A minibinder against Cas5, swap by swap

The target is Cas5 from Bacteroidota, a protein of the type I-B CRISPR system. The binder is a 63-residue minibinder that meets it with two helices.

Target sequence: MQLISFDLQSNFGFFRKPETNNTLNVSYNMIHKPALLGILGAIIGLAGYRKKGELPEYYEKLADLKIGISPLDHDNGNFSKTPIKYSNTVGYANKGTNFLTEELTLISPKYRVYLLIDEAIETQRRLLRNLETGNSEFIPYFGKNEFTAWWDKQSVLKYNYTLAELNRHKSVPILSLFVKNQNITKNSEVAEVDFLSEWESDENPFMYFERLPVGFNLDLMQYQLEEMVFSNYEIKNAHTLQNLYHLTTENRYVQLH

Starting binder: MERLLEKFERGFRSHLRQLEYLIREYRRTRDPEERRHYREEIEFMLRLMVRFVELFLEKLARQ

Here is the predicted structure of the unmutated complex.
């Protein structure tokens, strides 16, 4: 098992939220696991479409891959956004009439993607090789195919790591998005913000929340969502978080999903 | 004093921006489950901001 990261970016991104029916469509600000699996699948040449009612090949083969995400070059977790107008032709019956939609599109989104790679699994071994060499079988993109995504092969880092073993009440810095409400103890303790941690530093404190897809339920044709946090506050009771990894050289923590 | 005031100003603005984002998302979504989650996040963010102000006042009193 290897814990690695690479820095993935595009000039624009649009990870469509499915609940909008208005003329302004919005994007998730953070790339999420379902979208990232599609990108990783493109890198190693896995199919994006199968028959109706089936999950994409990339989802099926990569769903067990543990992934952590941290925004880069961000403003307290946020990327700048701009509305982009698109004309939709609604069939031939509406000749000379365009239906205008707007998409609130991310500008210059960039993410550090953490992966727990099992080289015993061929697809994951191939993924690592392609990331390290800068090769991609298909062109990856951030939500729309005109928003091509890329990474610099020099951004691929390998980490010394352990599964986190934390004392109760110890506050730790978490670099990645993490699920706010995971609880691994029976005594109802939860991970919570150490409000004093960033007040004592020179950095501007912030807290970012977003409800993000972590999977897809085929029977319901819906994203499975979790409440995610990104912050420079330290987190108390982090021992209650599942899949928290200690980057031992950096003395920092990432949660993988 | 000057450093303390600067920290408060920057921090409060940062938290306020996140609160404004959450309120916008609450207003735009129609799914009842999503609205409930944003409402909970708005409440959490308000509590965080109260704590941030309380800590500032404590530090100011010690100046």
């Amino acid at each position: 098992m290897q814990l690695i990261s690479f820095d993935l970016q595009s000039n624009f991104g649009f990870f469509r939220k499915p609940e909008t029916n208005n003329t302004l469509n919005v994007s998730y600000n953070m790339i999420h696991k379902p979208a990232l699996l599609g990108i990783l699948g493109a890198i190693i040449g896995l199919a994006g479409y199968r028959k109706k009612g089936e999950l994409p090949e990339y989802y099926e083969k990569l769903a067990d891959l543990k992934i952590g995400i941290s925004p880069l070059d961000h403003d307290n977790g946020n990327f700048s956004k701009t509305p982009i107008k698109y004309s939709n032709t609604v069939g031939y019956a509406n000749k000379g009439t365009n239906f205008l939609t707007e998409e609130l599109t991310l500008i210059s989104p960039k993410y550090r993607v953490y992966l727990l790679i099992d080289e015993a699994i061929e697809t994951q071994r191939r993924l690592l090789r392609n990331l390290e060499t800068g090769n991609s079988e298909f062109i990856p993109y951030f939500g729309k195919n005109e928003f091509t995504a890329w990474w610099d092969k020099q951004s691929v880092l390998k980490y010394n790591y352990t599964l986190a073993e934390l004392n109760r009440h110890k506050s730790v810095p978490i670099l990645s998005l993490f699920v706010k409400n995971q609880n691994i103890t029976k005594n109802s303790e939860v991970a919570e913000v150490d409000f004093l941690s960033e007040w004592e530093s020179d950095e501007n404190p912030f807290m970012y929340f977003e409800r993000l897809p972590v999977g897809f339920n085929l029977d319901l044709m819906q994203y499975q969502l979790e409440e995610m946090v990104f912050s420079n506050y330290e987190i108390k009771n982090a021992h209650t978080l599942q899949n928290l990894y200690h980057l031992t050289t950096e003395n920092r923590y990432v949660q993988l999903h | 004093m000057e450093r303390l005031l600067e920290k408060f100003e920057r921090g409060f603005r940062s938290h306020l921006r996140q609160l404004e984002y959450l309120i916008r998302e609450y207003r735009r979504t129609r799914d009842p489950e999503e609205r409930r989650h944003y409402r909970e996040e708005i409440e959490f963010m308000l509590r965080l901001m109260v704590r941030f102000v309380e800590l500032f006042l404590e530090k100011l009193a010690r100046q």

The site has a strand surface running from target M207 to R211, with Y208 and F209 in the middle and the charged K17, K180 and E227 nearby. A helical stretch of the target offers the aromatic F195 and W199, and loops contribute D75, N76, N78, P205 and Y233.

Every structure and outcome here is a prediction, with no measured affinity behind it. Each mutant is built on, and compared with, the best design so far, which I call the reference.

1. The predicted affinity conferred by H37F far exceeds that of the starting binder. The histidine, on helix 2, lies against target R211 alone, whereas the phenylalanine reaches across F209, E210, R211 and E227. Binder R36 also picks up a salt bridge to target E227. The larger, nonpolar ring probably covers this patch of strand more completely, suiting both its aromatic neighbour and the aliphatic stems of the charged residues. This mutant becomes the reference.

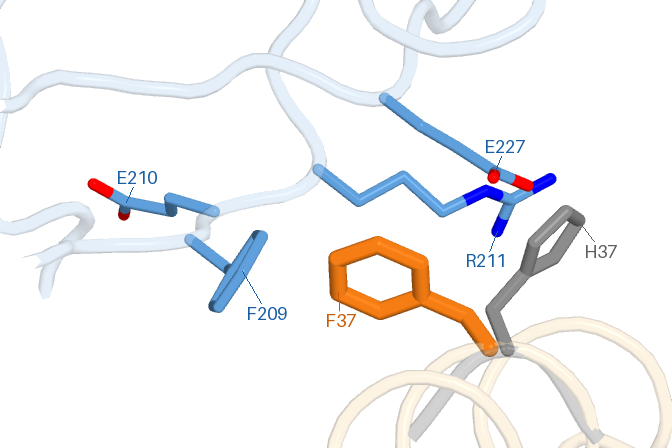
H37F beside target F209, E210, R211 and E227, with the old side chain in gray, the new one in orange and target residues in blue. In every panel, a dashed line is a polar contact in that particular model; the discussion ignores those that don't recur across predictions.

2. F44I seems to hurt predicted binding. On helix 2, the phenylalanine spans target M207 and F209, but the isoleucine reaches only F209. Binder F37 also loses its hold on target F209 and E210, so the smaller, branched side chain may unsettle the packing around it. F44 stays.

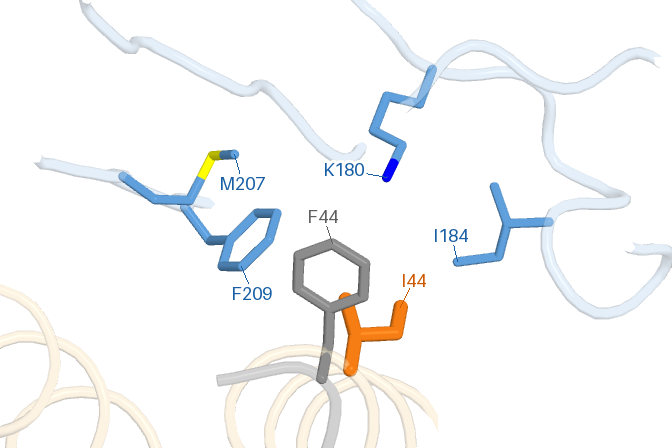
F44I with target K180, I184, M207 and F209.

3. The binder with R30Q is predicted to roughly match the reference. This arginine sits in the binder's loop and only grazes target N21, and the glutamine finds no lasting partner. There seems to be little to lose here, and a new salt bridge from binder D31 to target R211 brings no evident benefit. The swap is not kept.

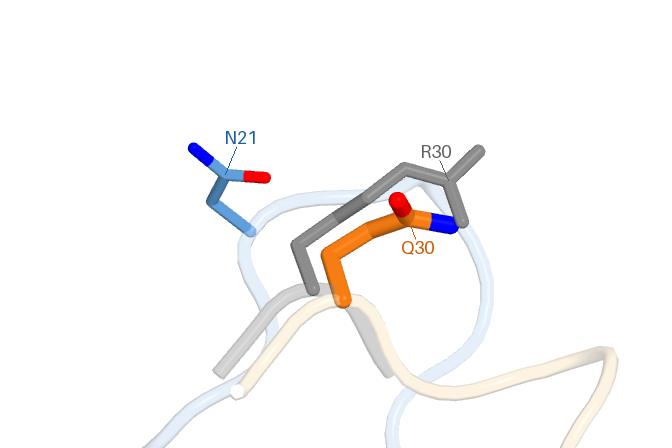
R30Q near target N21.

4. With E34L, computed affinity trails far behind the reference. The glutamate on helix 2 both rests against target R211 and forms a salt bridge with it; leucine keeps the contact but cannot pair with the charge. Binder R36 also loses its bridge to target E227, and binder F37 its contact with target F209. I infer that the charge pair helps seat this end of the helix. E34 is retained.

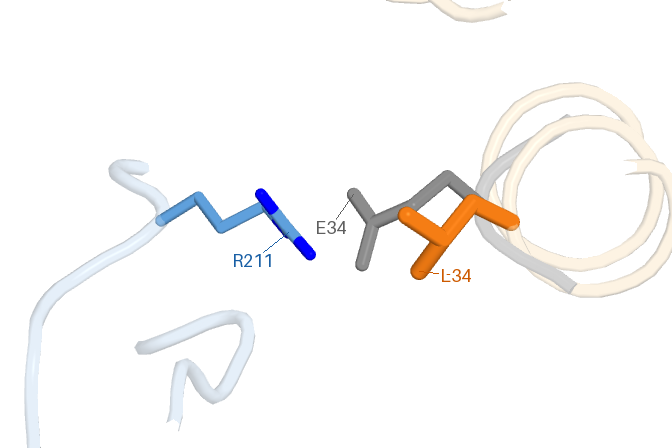
E34L and target R211, with the old binder laid onto the new pose.

5. E41S seems to help binding in the model. The helix 2 glutamate forms a salt bridge with target K180, but it also sits close to the like-charged target E227. Serine gives up the bridge, removes that repulsion and still touches target F209. Apparently an acid costs more in this spot than its bridge repays. The reference now carries H37F+E41S.

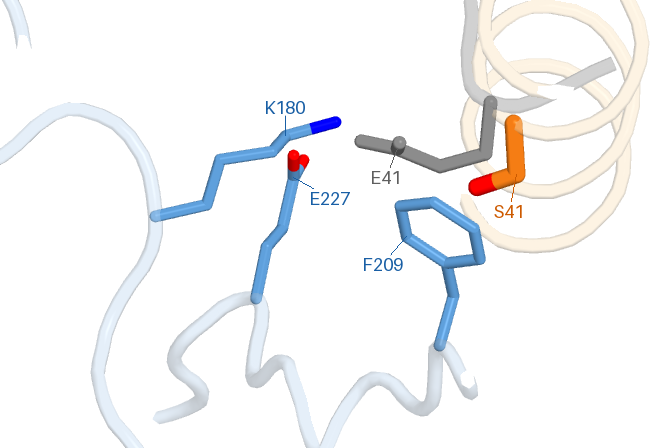
E41S among target K180, F209 and E227.

6. The binder with L48G is predicted to underperform the reference. From helix 2, the leucine nestles among target V193, F195 and Y233, while glycine scarcely reaches F195. Binder F44 and M45 gain contacts, but binder K7 loses polar links to target E198 and E203. The likely cost is an unfilled hydrophobic patch, perhaps compounded by glycine's poor helix propensity. The swap is dropped.

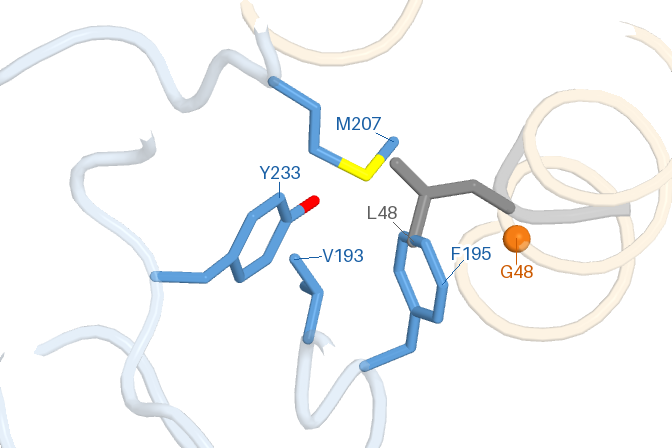
L48G with target V193, F195, M207 and Y233.

7. The modelled affinity with Y21W about equals that of the reference. Either ring on helix 1 lies against target Y208, and the hydrogen bond simply moves from Y208 to target N78. Both residues offer an aromatic face and a polar group, which may be why the extra bulk buys nothing. Y21 stays.

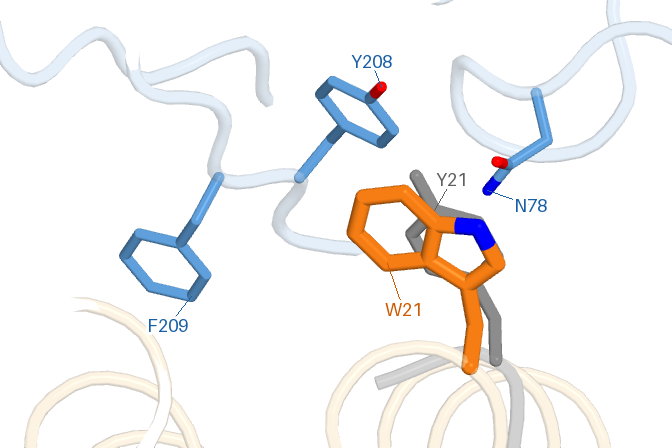
Y21W beside target N78, Y208 and F209.

8. F37L seems to hurt predicted binding badly. The ring's packing across target F209, E210, R211 and E227 shrinks to a glancing touch on R211. Contacts shift on helix 1 too, where binder S14 loses its hydrogen bond to target N76. Hydrophobicity alone is evidently insufficient at position 37; the reach and flat shape of phenylalanine probably matter. The reference keeps F37.

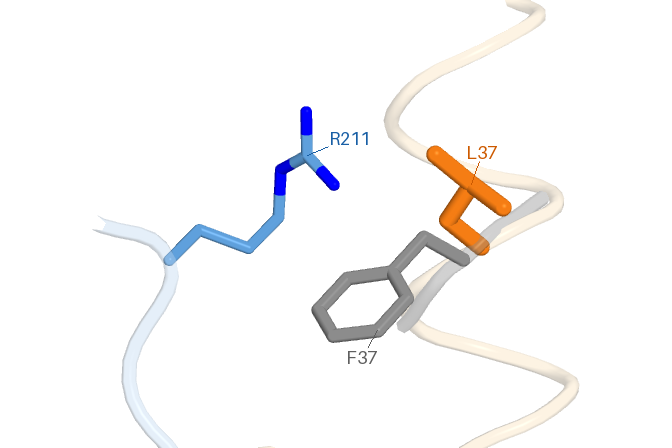
F37L and target R211, with the old binder superposed on the new pose.

9. The binder with Q18D is predicted to outbind the reference by a wide margin. The glutamine on helix 1 hydrogen-bonds to target N78 and leans on M207 and Y208. Aspartate instead bonds to target N76 and the backbone of M207, and lies against F206. Binder S14 adds a backbone hydrogen bond to target N76, though some contacts elsewhere lapse. A short carboxylate is a good acceptor with little flexibility to lose, and it plausibly ties the target's loop and strand to the helix. The reference becomes H37F+E41S+Q18D.

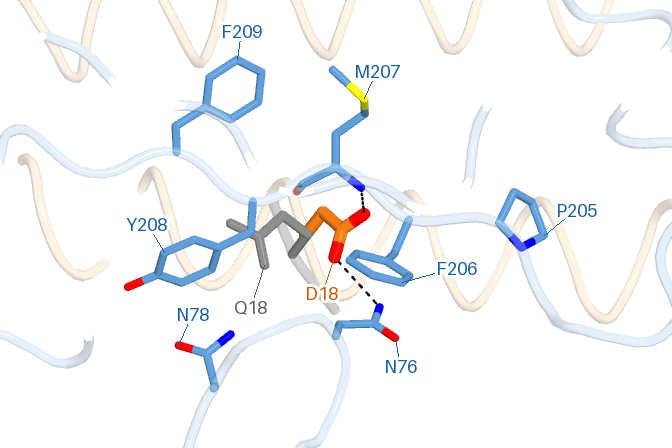
Q18D with target N76, N78 and the stretch from P205 to F209.

10. The expected affinity with F37G trails that of the reference. Glycine forfeits the packing on target F209, E210 and R211 and only brushes E227, while binder R36 loses its salt bridge to that residue. This again points to the value of the phenyl ring. The contacts do not explain why the penalty is milder than for leucine, and the two mutants face different references. F37 stays.

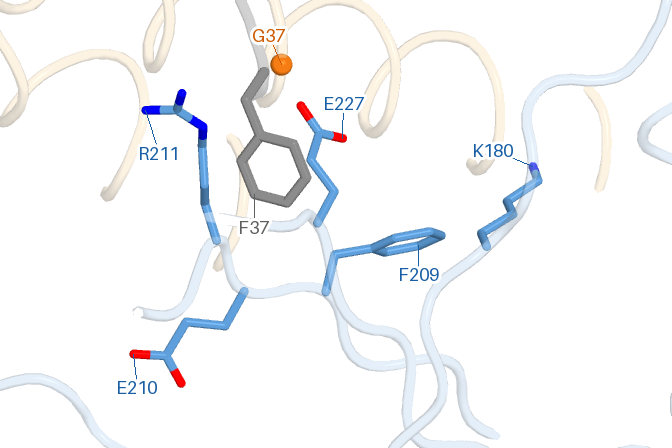
F37G with target K180, F209, E210, R211 and E227.

11. R17K looks neutral for predicted binding. Arginine and lysine both reach from helix 1 to form a salt bridge with target D75, so either positive group appears to serve. The reference is unchanged.

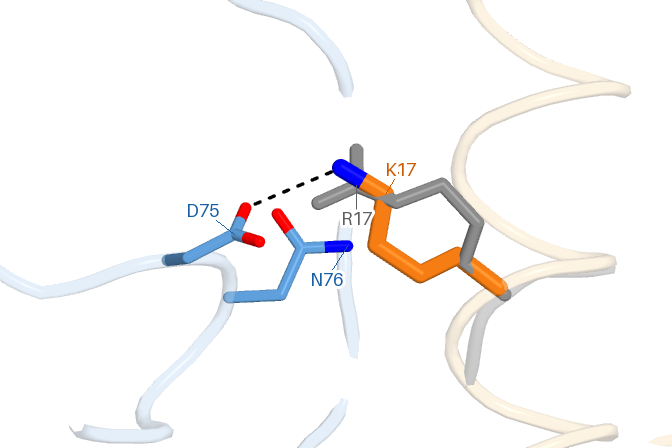
R17K beside target D75 and N76.

12. The binder with E34D roughly matches the reference in computed binding. Aspartate no longer lies along target R211, but it keeps that salt bridge and adds one to target K17. Elsewhere, binder D31 pairs with target R211, and some packing on target V193 and F195 is lost. Set beside E34L, this suggests that charge matters more than length at position 34. The swap is not carried forward.

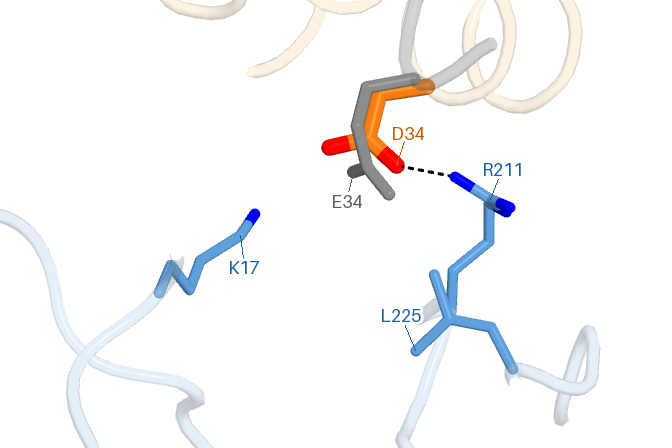
E34D with target K17, R211 and L225.

13. The predicted affinity conferred by K59R is about level with the reference. Near the end of helix 2, both side chains rest on target W199, presumably because either long, basic residue can lie along an indole ring. K59 remains.

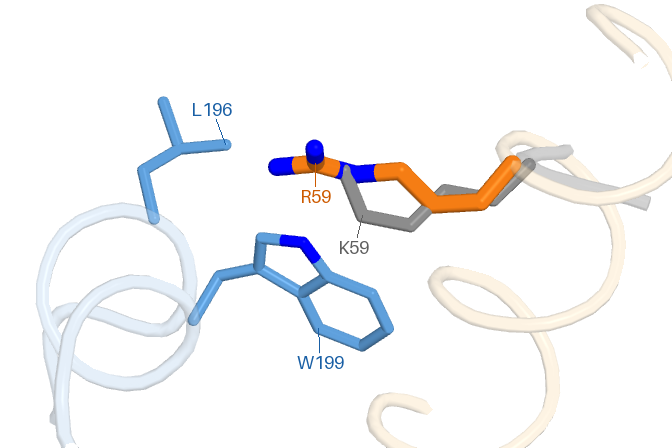
K59R near target L196 and W199.

14. R51K seems to leave modelled binding where it is. Lysine on helix 2 contacts target F195 as arginine does, which suggests that the guanidinium group adds nothing special here. The reference keeps R51.

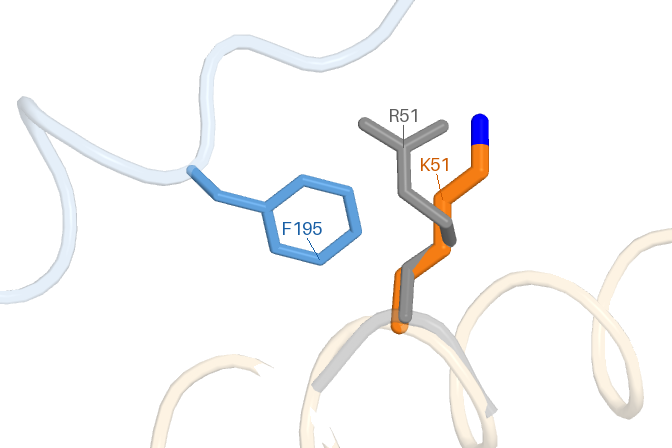
R51K beside target F195.

15. The binder with L48V is expected to bind about as well as the reference. Valine loses target V193 but still meets F195, M207 and Y233. Given the result with glycine, position 48 appears to need some nonpolar bulk, though not the full length of leucine. L48 stays.

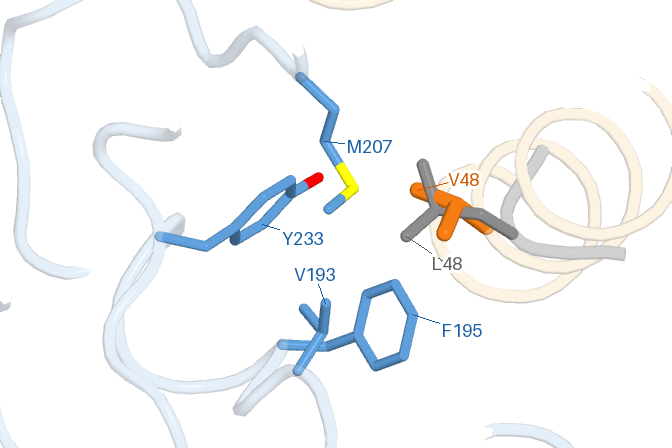
L48V among target V193, F195, M207 and Y233.

16. With M45T, computed affinity about equals that of the reference. The methionine on helix 2 touches target M207 and F209, whereas threonine only skims F209. That packing seems dispensable, perhaps because binder F44 covers the same target residues. The swap is not adopted.

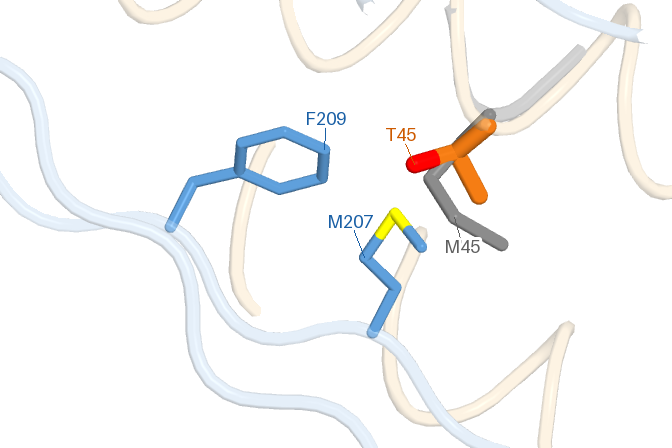
M45T with target M207 and F209.

17. H15Y seems to weaken predicted binding. On helix 1, tyrosine reproduces the histidine's packing against target P205 and Y233 and its hydrogen bond to Y233, and binder E25 even gains a salt bridge to target K17. The contacts do not account for the loss. H15 is retained.

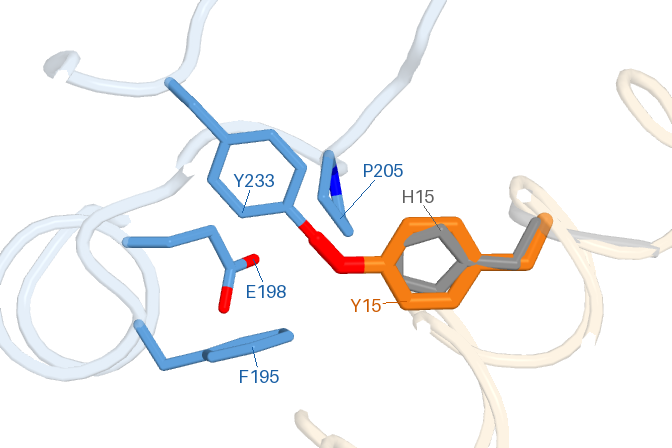
H15Y with target F195, E198, P205 and Y233.

The best design overall is H37F+E41S+Q18D, which is predicted to bind far better than the starting binder, with a confidently modelled interface.

Final binder: MERLLEKFERGFRSHLRDLEYLIREYRRTRDPEERRFYRESIEFMLRLMVRFVELFLEKLARQ

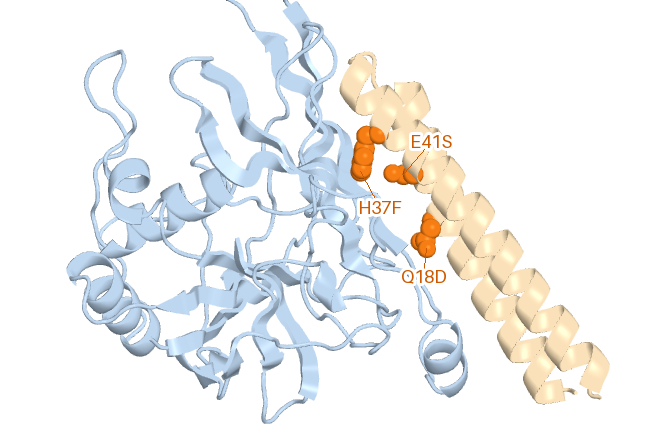
The whole final complex, with the target in pale blue, the binder in pale orange and the side chains that differ from the start as orange spheres.

For this face of Cas5, the predictions favor a binder that covers the strand surface with aromatic rings and secures it with well-placed acids. On helix 2, that means phenylalanine at 37 over target F209, E210, R211 and E227, and phenylalanine at 44 over target M207 and F209. They also favor either acid at 34 to pair with target R211, a small neutral serine at 41, and leucine or valine at 48 against target F195 and Y233. On helix 1, they favor aspartate at 18, hydrogen-bonded to target N76 and the M207 backbone, and histidine over tyrosine at 15.

Binder positions 17, 21, 30, 45, 51 and 59 each tolerate the one alternative tried. The choices to avoid, as predicted, are replacing the phenyl ring at 37 or 44 with something smaller, trading the charge at 34 for a hydrophobe, stripping the side chain from 48, and leaving a glutamate at 41 next to target E227.